How does a small protein get a grip on a surface made mostly of loop, where a few greasy side chains lie among prolines and long, positively charged arginines? Exposed backbone needs hydrogen-bonding partners, and the charged groups are already comfortable in water. That is the problem posed by our site on TonB, from the endosymbiont of Tevnia jerichonana.

Here is the target sequence: MPLVRIPPRYPRRALLRRSEGHVVVQFTIDPDGGVSDPKVVEAEPKGFFEQAALRAIRGWKFQPQLENGVAVARSATQTIRFSLKK

And here is our starting minibinder, 93 residues long: SRRLSERSFRQLDRLLREAARELPDEMAPHVEQLRRGLRRMPRKSVLDILAAFFVNAAPEEESRRLFERFVGGVDDPEIRRRLRRSFAAHAAQ

Predicted starting complex, target first:
Amino acid sequence: MPLVRIPPRYPRRALLRRSEGHVVVQFTIDPDGGVSDPKVVEAEPKGFFEQAALRAIRGWKFQPQLENGVAVARSATQTIRFSLKK
Amino acid sequence: SRRLSERSFRQLDRLLREAARELPDEMAPHVEQLRRGLRRMPRKSVLDILAAFFVNAAPEEESRRLFERFVGGVDDPEIRRRLRRSFAAHAAQ
């Protein structure tokens, strides 16, 4: 669960086509809680949501993980959903 | 040294609430969640978080316009410069 979750911008082309979907992103949670090296590992549909998901998740912040009092990096995966809301 | 002053943080929060009035109503819970997150994060992270939020808040043209209005209300020129640098970095990704 992120401490700060930046919502993704709904891409205009997807909005015009009323397309919904999701993107699965793999990334590193840095020792300071920031996100680095985000990569799309799944997208449905392809070609609509990937860049919006990546741009948003780069601004996310997570709780730092401590091992023996030292903040460490860790791997993570998140699904970012795009739905048309009322 | 790395932290914003309490005065500057309160100014940024007020300006965020003002900018949020121009966003669709469905963004209101996201803005409130953002404001809560900002209080939990180290102050050195606040400007980067705000910049990332504005990059994503609206379609690209509207997002830039809203961001510049937000930044224009900031008194401290160093904070304005830092915000613009961070916005540009997020927008380029």
């Amino acid at each position: 669960m992120p401490l700060v979750r930046i919502p993704p911008r709904y891409p205009r082309r997807a909005l015009l086509r009323r397309s919904e979907g999701h993107v699965v992103v793999q990334f590193t949670i840095d020792p300071d809680g920031g996100v680095s090296d985000p990569k799309v590992v799944e997208a449905e549909p392809k070609g609509f949501f990937e860049q919006a998901a990546l741009r948003a998740i780069r601004g996310w912040k997570f709780q730092p993980q401590l091992e023996n009092g030292v903040a460490v990096a860790r791997s993570a995966t998140q699904t970012i959903r795009f739905s048309l809301k009322k | 040294s790395r932290r914003l002053s309490e005065r500057s943080f309160r100014q940024l929060d007020r300006l965020l609430r003002e900018a949020a009035r121009e966003l669709p109503d469905e963004m209101a819970p996201h803005v409130e969640q953002l404001r809560r997150g900002l209080r939990r994060m180290p102050r050195k992270s606040v400007l980067d978080i705000l910049a990332a939020f504005f990059v994503n808040a609206a379609p690209e043209e509207e997002s830039r316009r809203l961001f510049e209005r937000f930044v224009g209300g900031v008194d401290d020129p160093e904070i304005r410069r830092r915000l613009r640098r961070s916005f540009a970095a997020h927008a380029a990704q």

Every structure and outcome here is a prediction, with no measured affinity behind it.

At the outset, the binder lies against the target's loop from Leu3 to Arg9, a helix carrying Arg55, Ala56 and Arg58, and Lys61 just beyond. Each mutant is made from the best design so far, which I call the parent sequence.

We begin with A58Q. The binder's Ala58 sits in a loop, where its backbone hydrogen-bonds to the target's Arg9. This edit is predicted to stabilize the complex, and it enters the parent sequence. Glutamine lies against Arg9 and hydrogen-bonds to the backbone of target Tyr10, so the likely benefit is a side chain long and polar enough to reach exposed main chain.

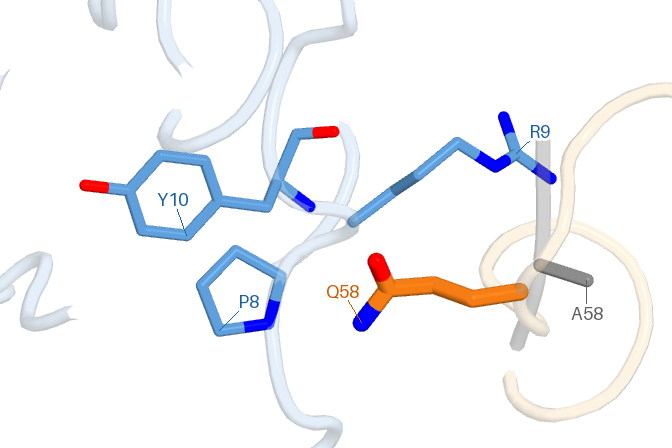
A58Q beside target Pro8, Arg9 and Tyr10, with the old side chain in gray, the new one in orange and target residues in blue. Here and below, any dashes link polar atoms that lie close in one sampled model; the description keeps to bonds found in a majority of the models.

Next comes R40F+I49Y+A57Q. In the binder, Arg40 of helix 2 grazes target Leu3, Ile49 of helix 3 rests on target Val4 and Lys61, and loop residue Ala57 bonds through its backbone to target Arg9. Together the edits are predicted to destabilize the complex severely. No reliable pose emerges. Tyrosine may be too bulky at 49, but we cannot separate the three changes.

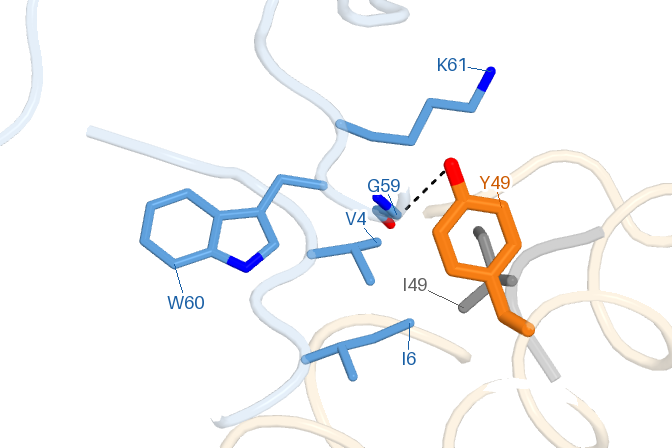
I49Y among target Val4, Ile6, Gly59, Trp60 and Lys61.

Now consider I49Q+F53M+Q93Y. Besides Ile49, on target Val4 and Lys61, this replaces Phe53, which covers target Ile6 and Pro7 from helix 3, and the terminal Gln93, which hydrogen-bonds to target Arg58. The prediction is a large destabilization, and the binder cannot be placed with confidence. Altering two hydrophobic contacts at once is a plausible cause, though the terminal edit may contribute.

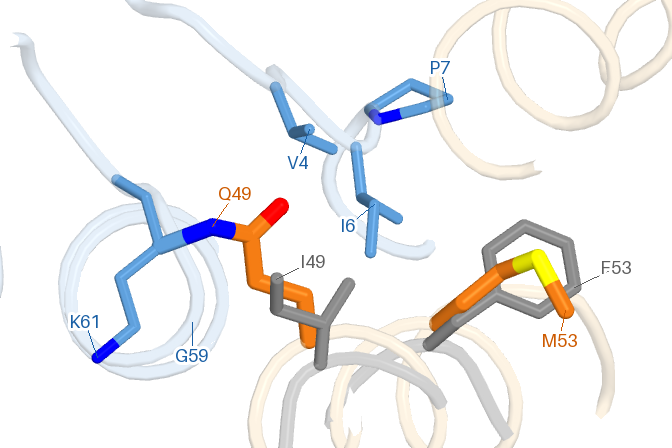
I49Q and F53M with target Val4, Ile6, Pro7 and Lys61.

E60W changes a glutamate on binder helix 4 that leans on the target's Arg9. Tryptophan is predicted to destabilize the complex strongly. Its ring only brushes the arginine, so the binder seems to surrender a negative charge beside a positive one and get little packing in return.

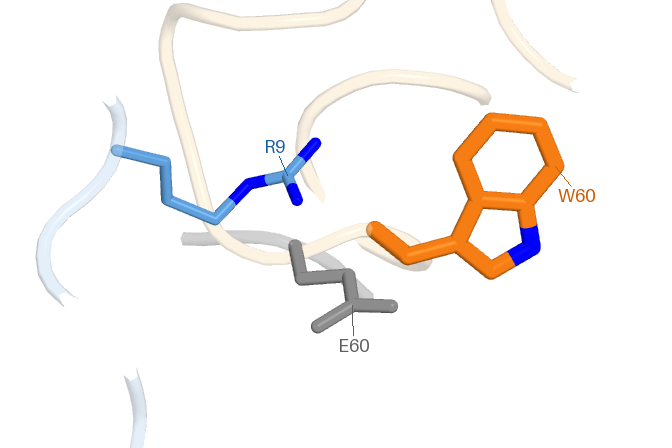
E60W next to target Arg9.

In Q33G+M41A+V55Y, the binder's Gln33 starts out just touching target Arg5, and its loop residue Met41 spans target Leu3, Val4 and Lys61. Val55, on helix 3, meets target Arg55 and bonds through its backbone to target Arg9. This mutant is predicted to destabilize the complex greatly. Gly33 and Ala41 make no lasting contact. Tyr55 hydrogen-bonds to Arg55, but the Arg9 bond goes, as does the packing of binder Asn56 on Arg55. The losses probably outweigh the new bond.

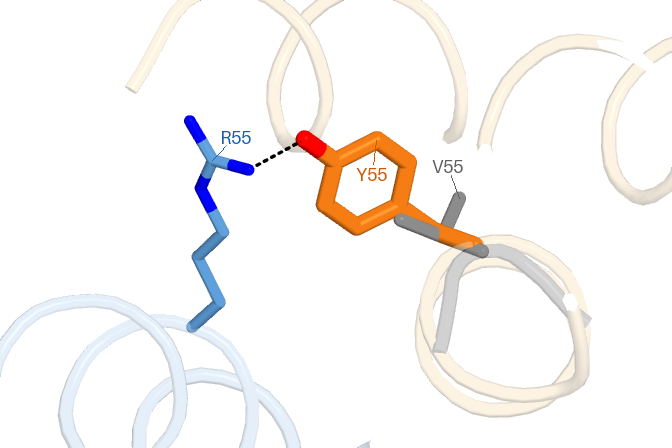
V55Y next to target Arg55.

What about M41Q, which changes only that methionine over target Leu3, Val4 and Lys61? Predicted stability is essentially unchanged, and the parent sequence stays. Glutamine keeps Val4 and Lys61 but lets go of Leu3, while binder Phe53 slips off target Ile6. A polar chain of similar length can apparently stand in for methionine.

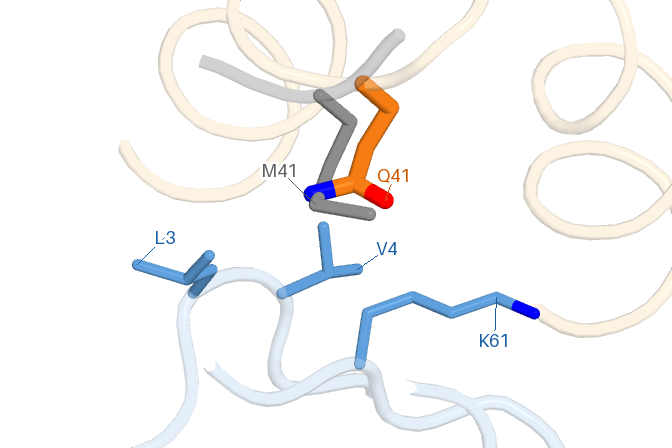
M41Q with target Leu3, Val4 and Lys61.

N56W replaces an asparagine on binder helix 3 that nestles among target Ile6, Arg55 and Ala56. A major destabilization is predicted, with no trustworthy bound arrangement. The asparagine sits where the target's loop meets its helix, and I infer that an indole ring does not fit there.

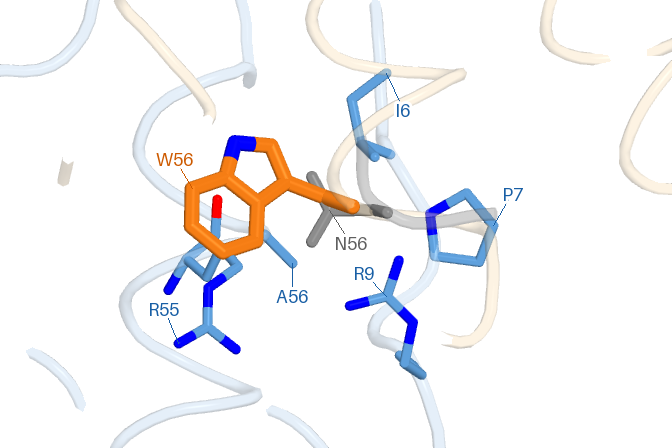
N56W laid onto the earlier design's pose, with target Ile6, Pro7, Arg9, Arg55 and Ala56.

Take A28L+G37F+A57I. On binder helix 2, Ala28 has no steady partner and Gly37 skims target Leu3 and Val4; Ala57 has its backbone bond to target Arg9. The combination is predicted to destabilize the complex sharply. Leu28 still finds no partner and Ile57 keeps the bond. Phe37 reaches Val4, but binder Met41 loses target Leu3 and Lys61. Perhaps the new ring displaces the methionine, although this mutant does not isolate that effect.

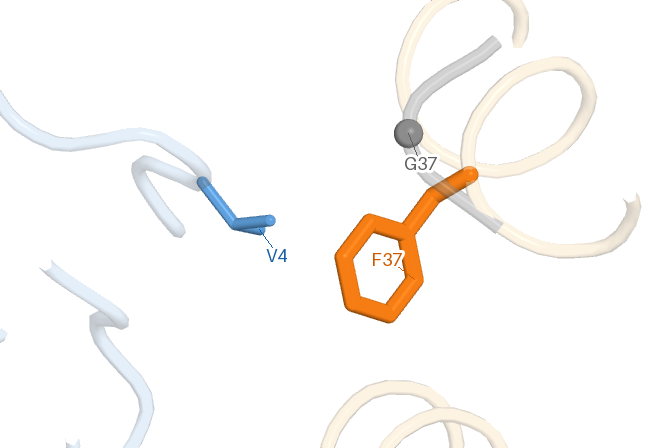
G37F beside target Val4, with the old binder laid onto the new pose.

With R40W we return to the binder arginine that lightly touches target Leu3. The edit is predicted to destabilize the complex by a wide margin. Tryptophan holds no steady contact, and a new hydrogen bond from binder Gln58 to the backbone of target Pro8 does not compensate. The contacts alone do not explain so large a penalty.

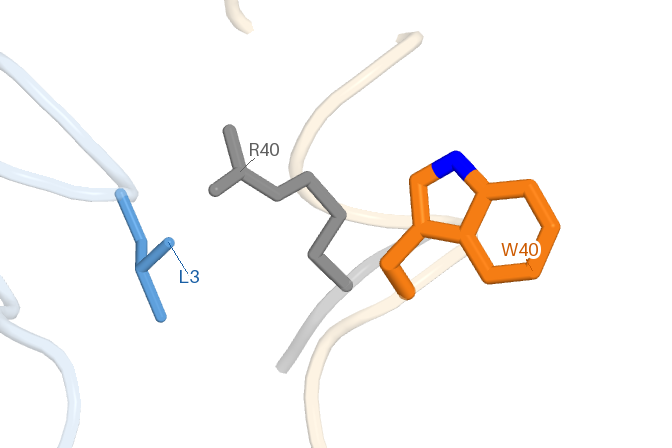
R40W near target Leu3.

V55E puts an acid in place of the binder valine that touches target Arg55 and makes a backbone bond to target Arg9. It is predicted to destabilize the complex. Glutamate keeps that bond and forms salt bridges with both arginines. Elsewhere, however, binder Asp48 loses its salt bridge to target Lys61, and binder Asn56 and Gln93 stop packing against target Arg55 and Arg58, respectively. Good local charge pairing seems to come at the expense of the wider fit.

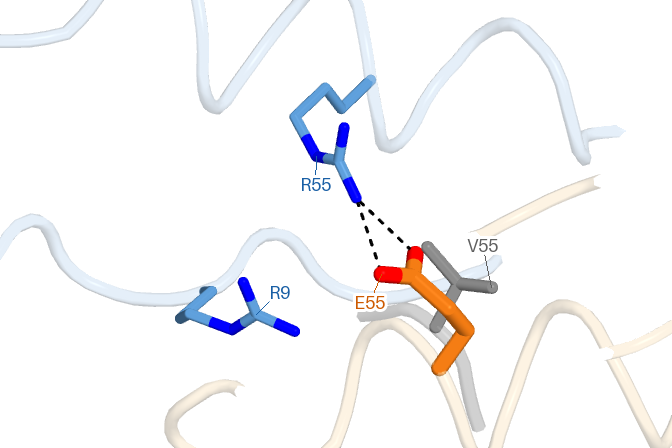
V55E with target Arg9 and Arg55.

E60D shortens the binder glutamate lying against target Arg9 by one methylene. The model predicts a destabilized complex, even though aspartate makes a salt bridge to that arginine. Taken with the tryptophan result, this suggests that the position benefits from glutamate's particular reach, and that charge alone is insufficient.

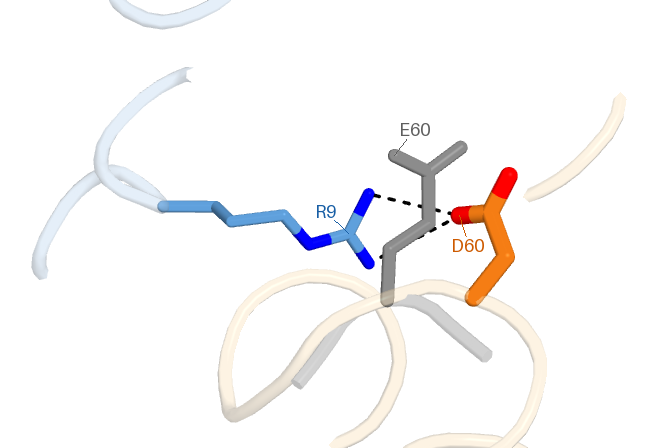
E60D next to target Arg9.

At the binder's tail, Q93L removes the glutamine that rests on and hydrogen-bonds to target Arg58. The predicted effect is about neutral, so the edit is not kept. Leucine still lies against Arg58, its backbone bonds to target Gln51 and Arg55, and binder Glu26 picks up target Lys86. These contacts may offset the lost hydrogen bond.

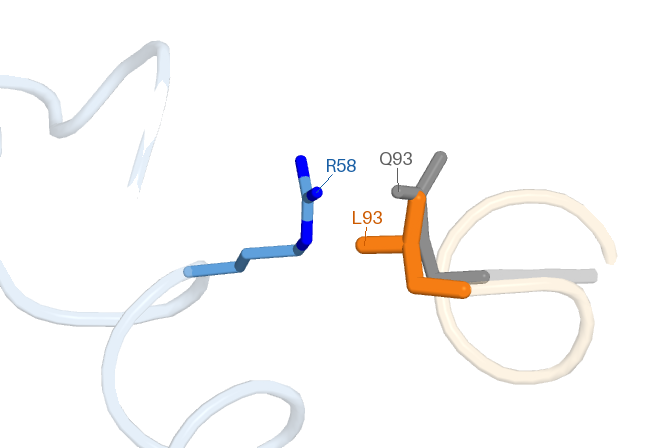
Q93L next to target Arg58.

Now we see A57I alone, at the binder alanine whose backbone engages target Arg9. Isoleucine is predicted to destabilize the complex. The backbone bond survives, and binder Glu61 even gains a salt bridge to target Arg12, so the contacts offer no clear explanation. Branching close to the backbone might suit this loop poorly.

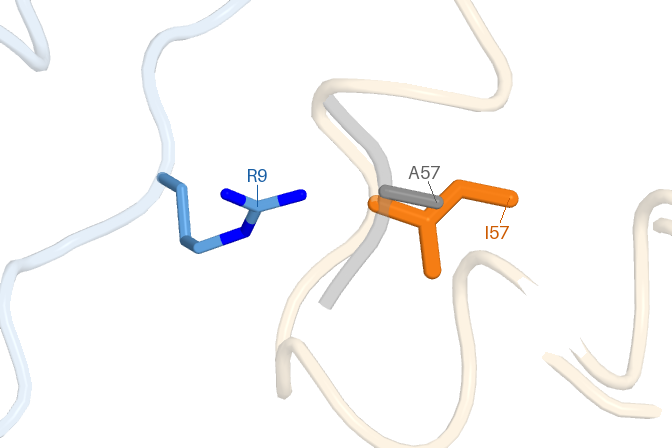
A57I next to target Arg9.

M41F revisits the binder methionine across target Leu3, Val4 and Lys61. This edit is predicted to stabilize the complex, and it joins A58Q in the parent sequence. Phenylalanine touches the same residues; elsewhere binder His90 gains target Arg58, while binder Phe53 loses target Ile6. A broad, rigid ring probably covers this nonpolar patch, including the lysine's hydrocarbon stem, better than flexible methionine or glutamine.

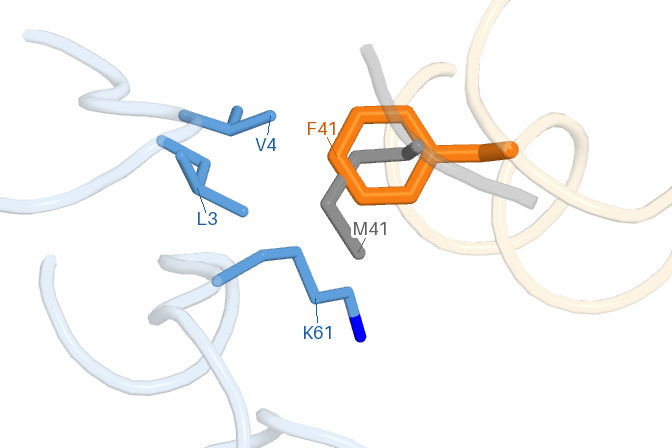
M41F with target Leu3, Val4 and Lys61.

Our next mutant is I49A+A57L+S86D. Binder Ile49 contacts target Val4 and Lys61, Ala57 has its backbone bond to target Arg9, and Ser86, on helix 5, has no steady partner. The set is predicted to stabilize the complex, and all three edits are carried forward. Ala49 retains only Lys61, Leu57 keeps the bond, and Asp86 makes no lasting contact. Binder Phe41 leaves Val4, but binder Gln33 settles against it, and both Gln33 and its neighbor His30 hydrogen-bond to the backbone of target Arg5. A smaller residue at 49 may let helix 2 approach, and an added acid may suit this basic target, but no single edit can take the credit.

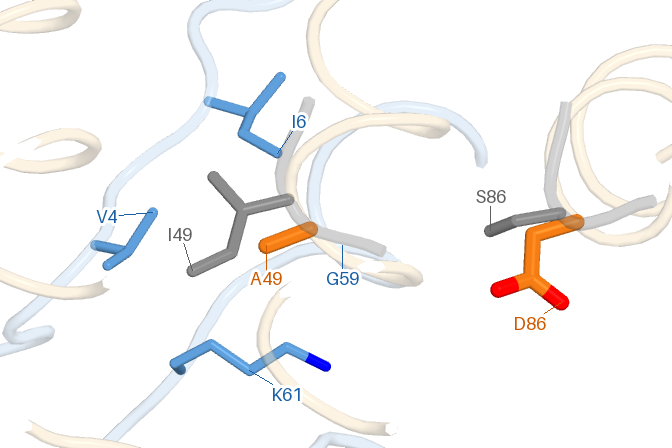
I49A and S86D, with target Val4, Ile6, Gly59 and Lys61.

Then comes A49P+F53S+S63K. In the parent sequence, Ala49 touches target Lys61, Phe53 is back on target Ile6, and Ser63, on helix 4, just reaches target Arg9. Here the complex is predicted to be heavily destabilized, and no dependable pose is found. Proline could distort helix 3, serine removes hydrophobic surface, and lysine could repel the arginine; any of them might be responsible.

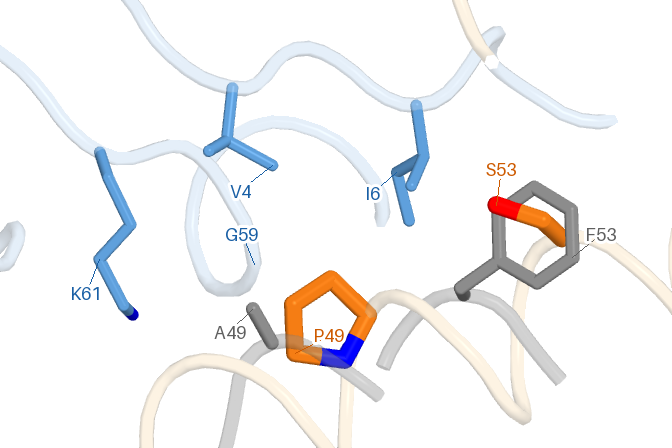
A49P and F53S with target Val4, Ile6, Gly59 and Lys61.

F53V changes just the binder ring that sits on target Ile6. It is predicted to destabilize the complex substantially. Valine still touches Ile6, but binder Asn56 loses its hydrogen bond to the backbone of target Arg55, while binder Gln33 gains contacts with target Pro2 and Leu3. This looks like a shift in seating, suggesting that the ring's bulk helps position the binder.

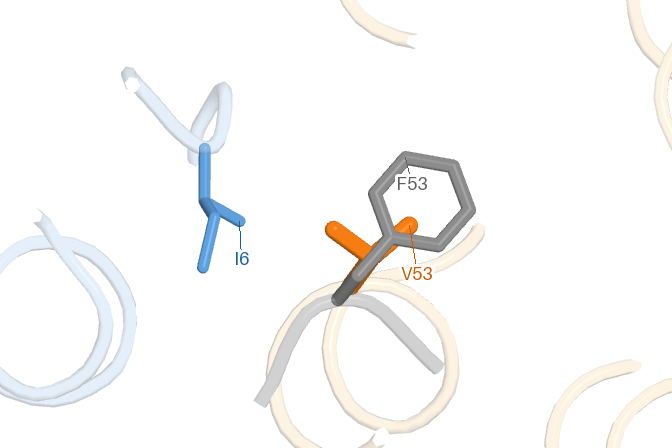
F53V next to target Ile6.

In E26D+M27L+Q58P, the binder's Glu26 has no steady contact, its helix 2 neighbor Met27 lies on target Pro7, and Gln58 rests against target Arg9 and Tyr10. Predicted stability hardly moves, and the parent sequence is retained. Asp26 remains free, Leu27 keeps Pro7, and Pro58 only grazes Arg9. New packing between binder Leu34 and target Val4 may balance what the loop gives up.

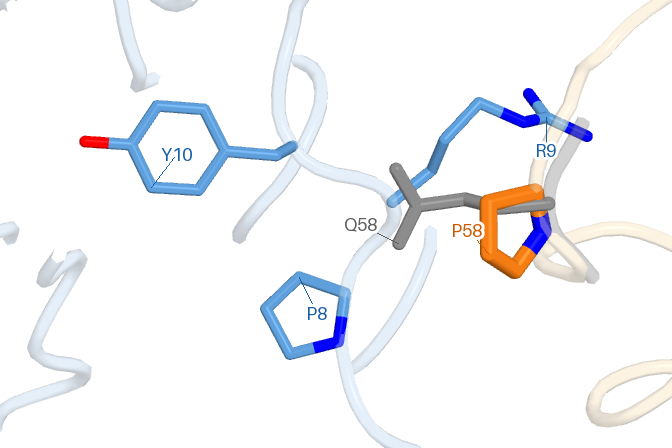
Q58P with target Pro8, Arg9 and Tyr10.

The best design overall is therefore M41F+I49A+A57L+A58Q+S86D. Relative to the start, these edits are predicted to stabilize the complex greatly, and the interface is modelled with confidence.

Here is its sequence: SRRLSERSFRQLDRLLREAARELPDEMAPHVEQLRRGLRRFPRKSVLDALAAFFVNLQPEEESRRLFERFVGGVDDPEIRRRLRRDFAAHAAQ

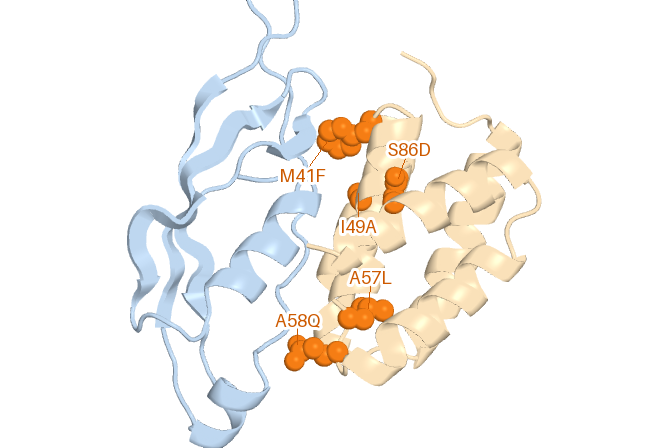
The whole final complex, with the target in pale blue, the binder in pale orange and side chains that differ from the start as orange spheres.

So what does this target want? The predictions favor phenylalanine at binder position 41, over target Leu3, Lys61 and Phe62, and at 53, against target Ile6. They favor a compact Asn56 between the target's loop and helix, Val55 against target Arg55, and Asp48 paired with target Lys61. Alanine serves at 49, at least alongside Leu57 and Asp86.

Around that core, the favored design has His30 and Gln33 bonding to the backbone of target Arg5. It holds target Arg9 with the backbone of binder residues 55 and 57 and the long side chains of Gln58 and Glu60, while His90 and the more tolerant position 93 meet target Arg58.

The predictions argue against tryptophan at binder positions 40, 56 or 60, valine at 53, isoleucine at 57, and combinations that put tyrosine, glutamine or proline at 49. They also warn against chasing salt bridges on this basic surface: Glu55 and Asp60 both make them, and both are predicted to destabilize the complex.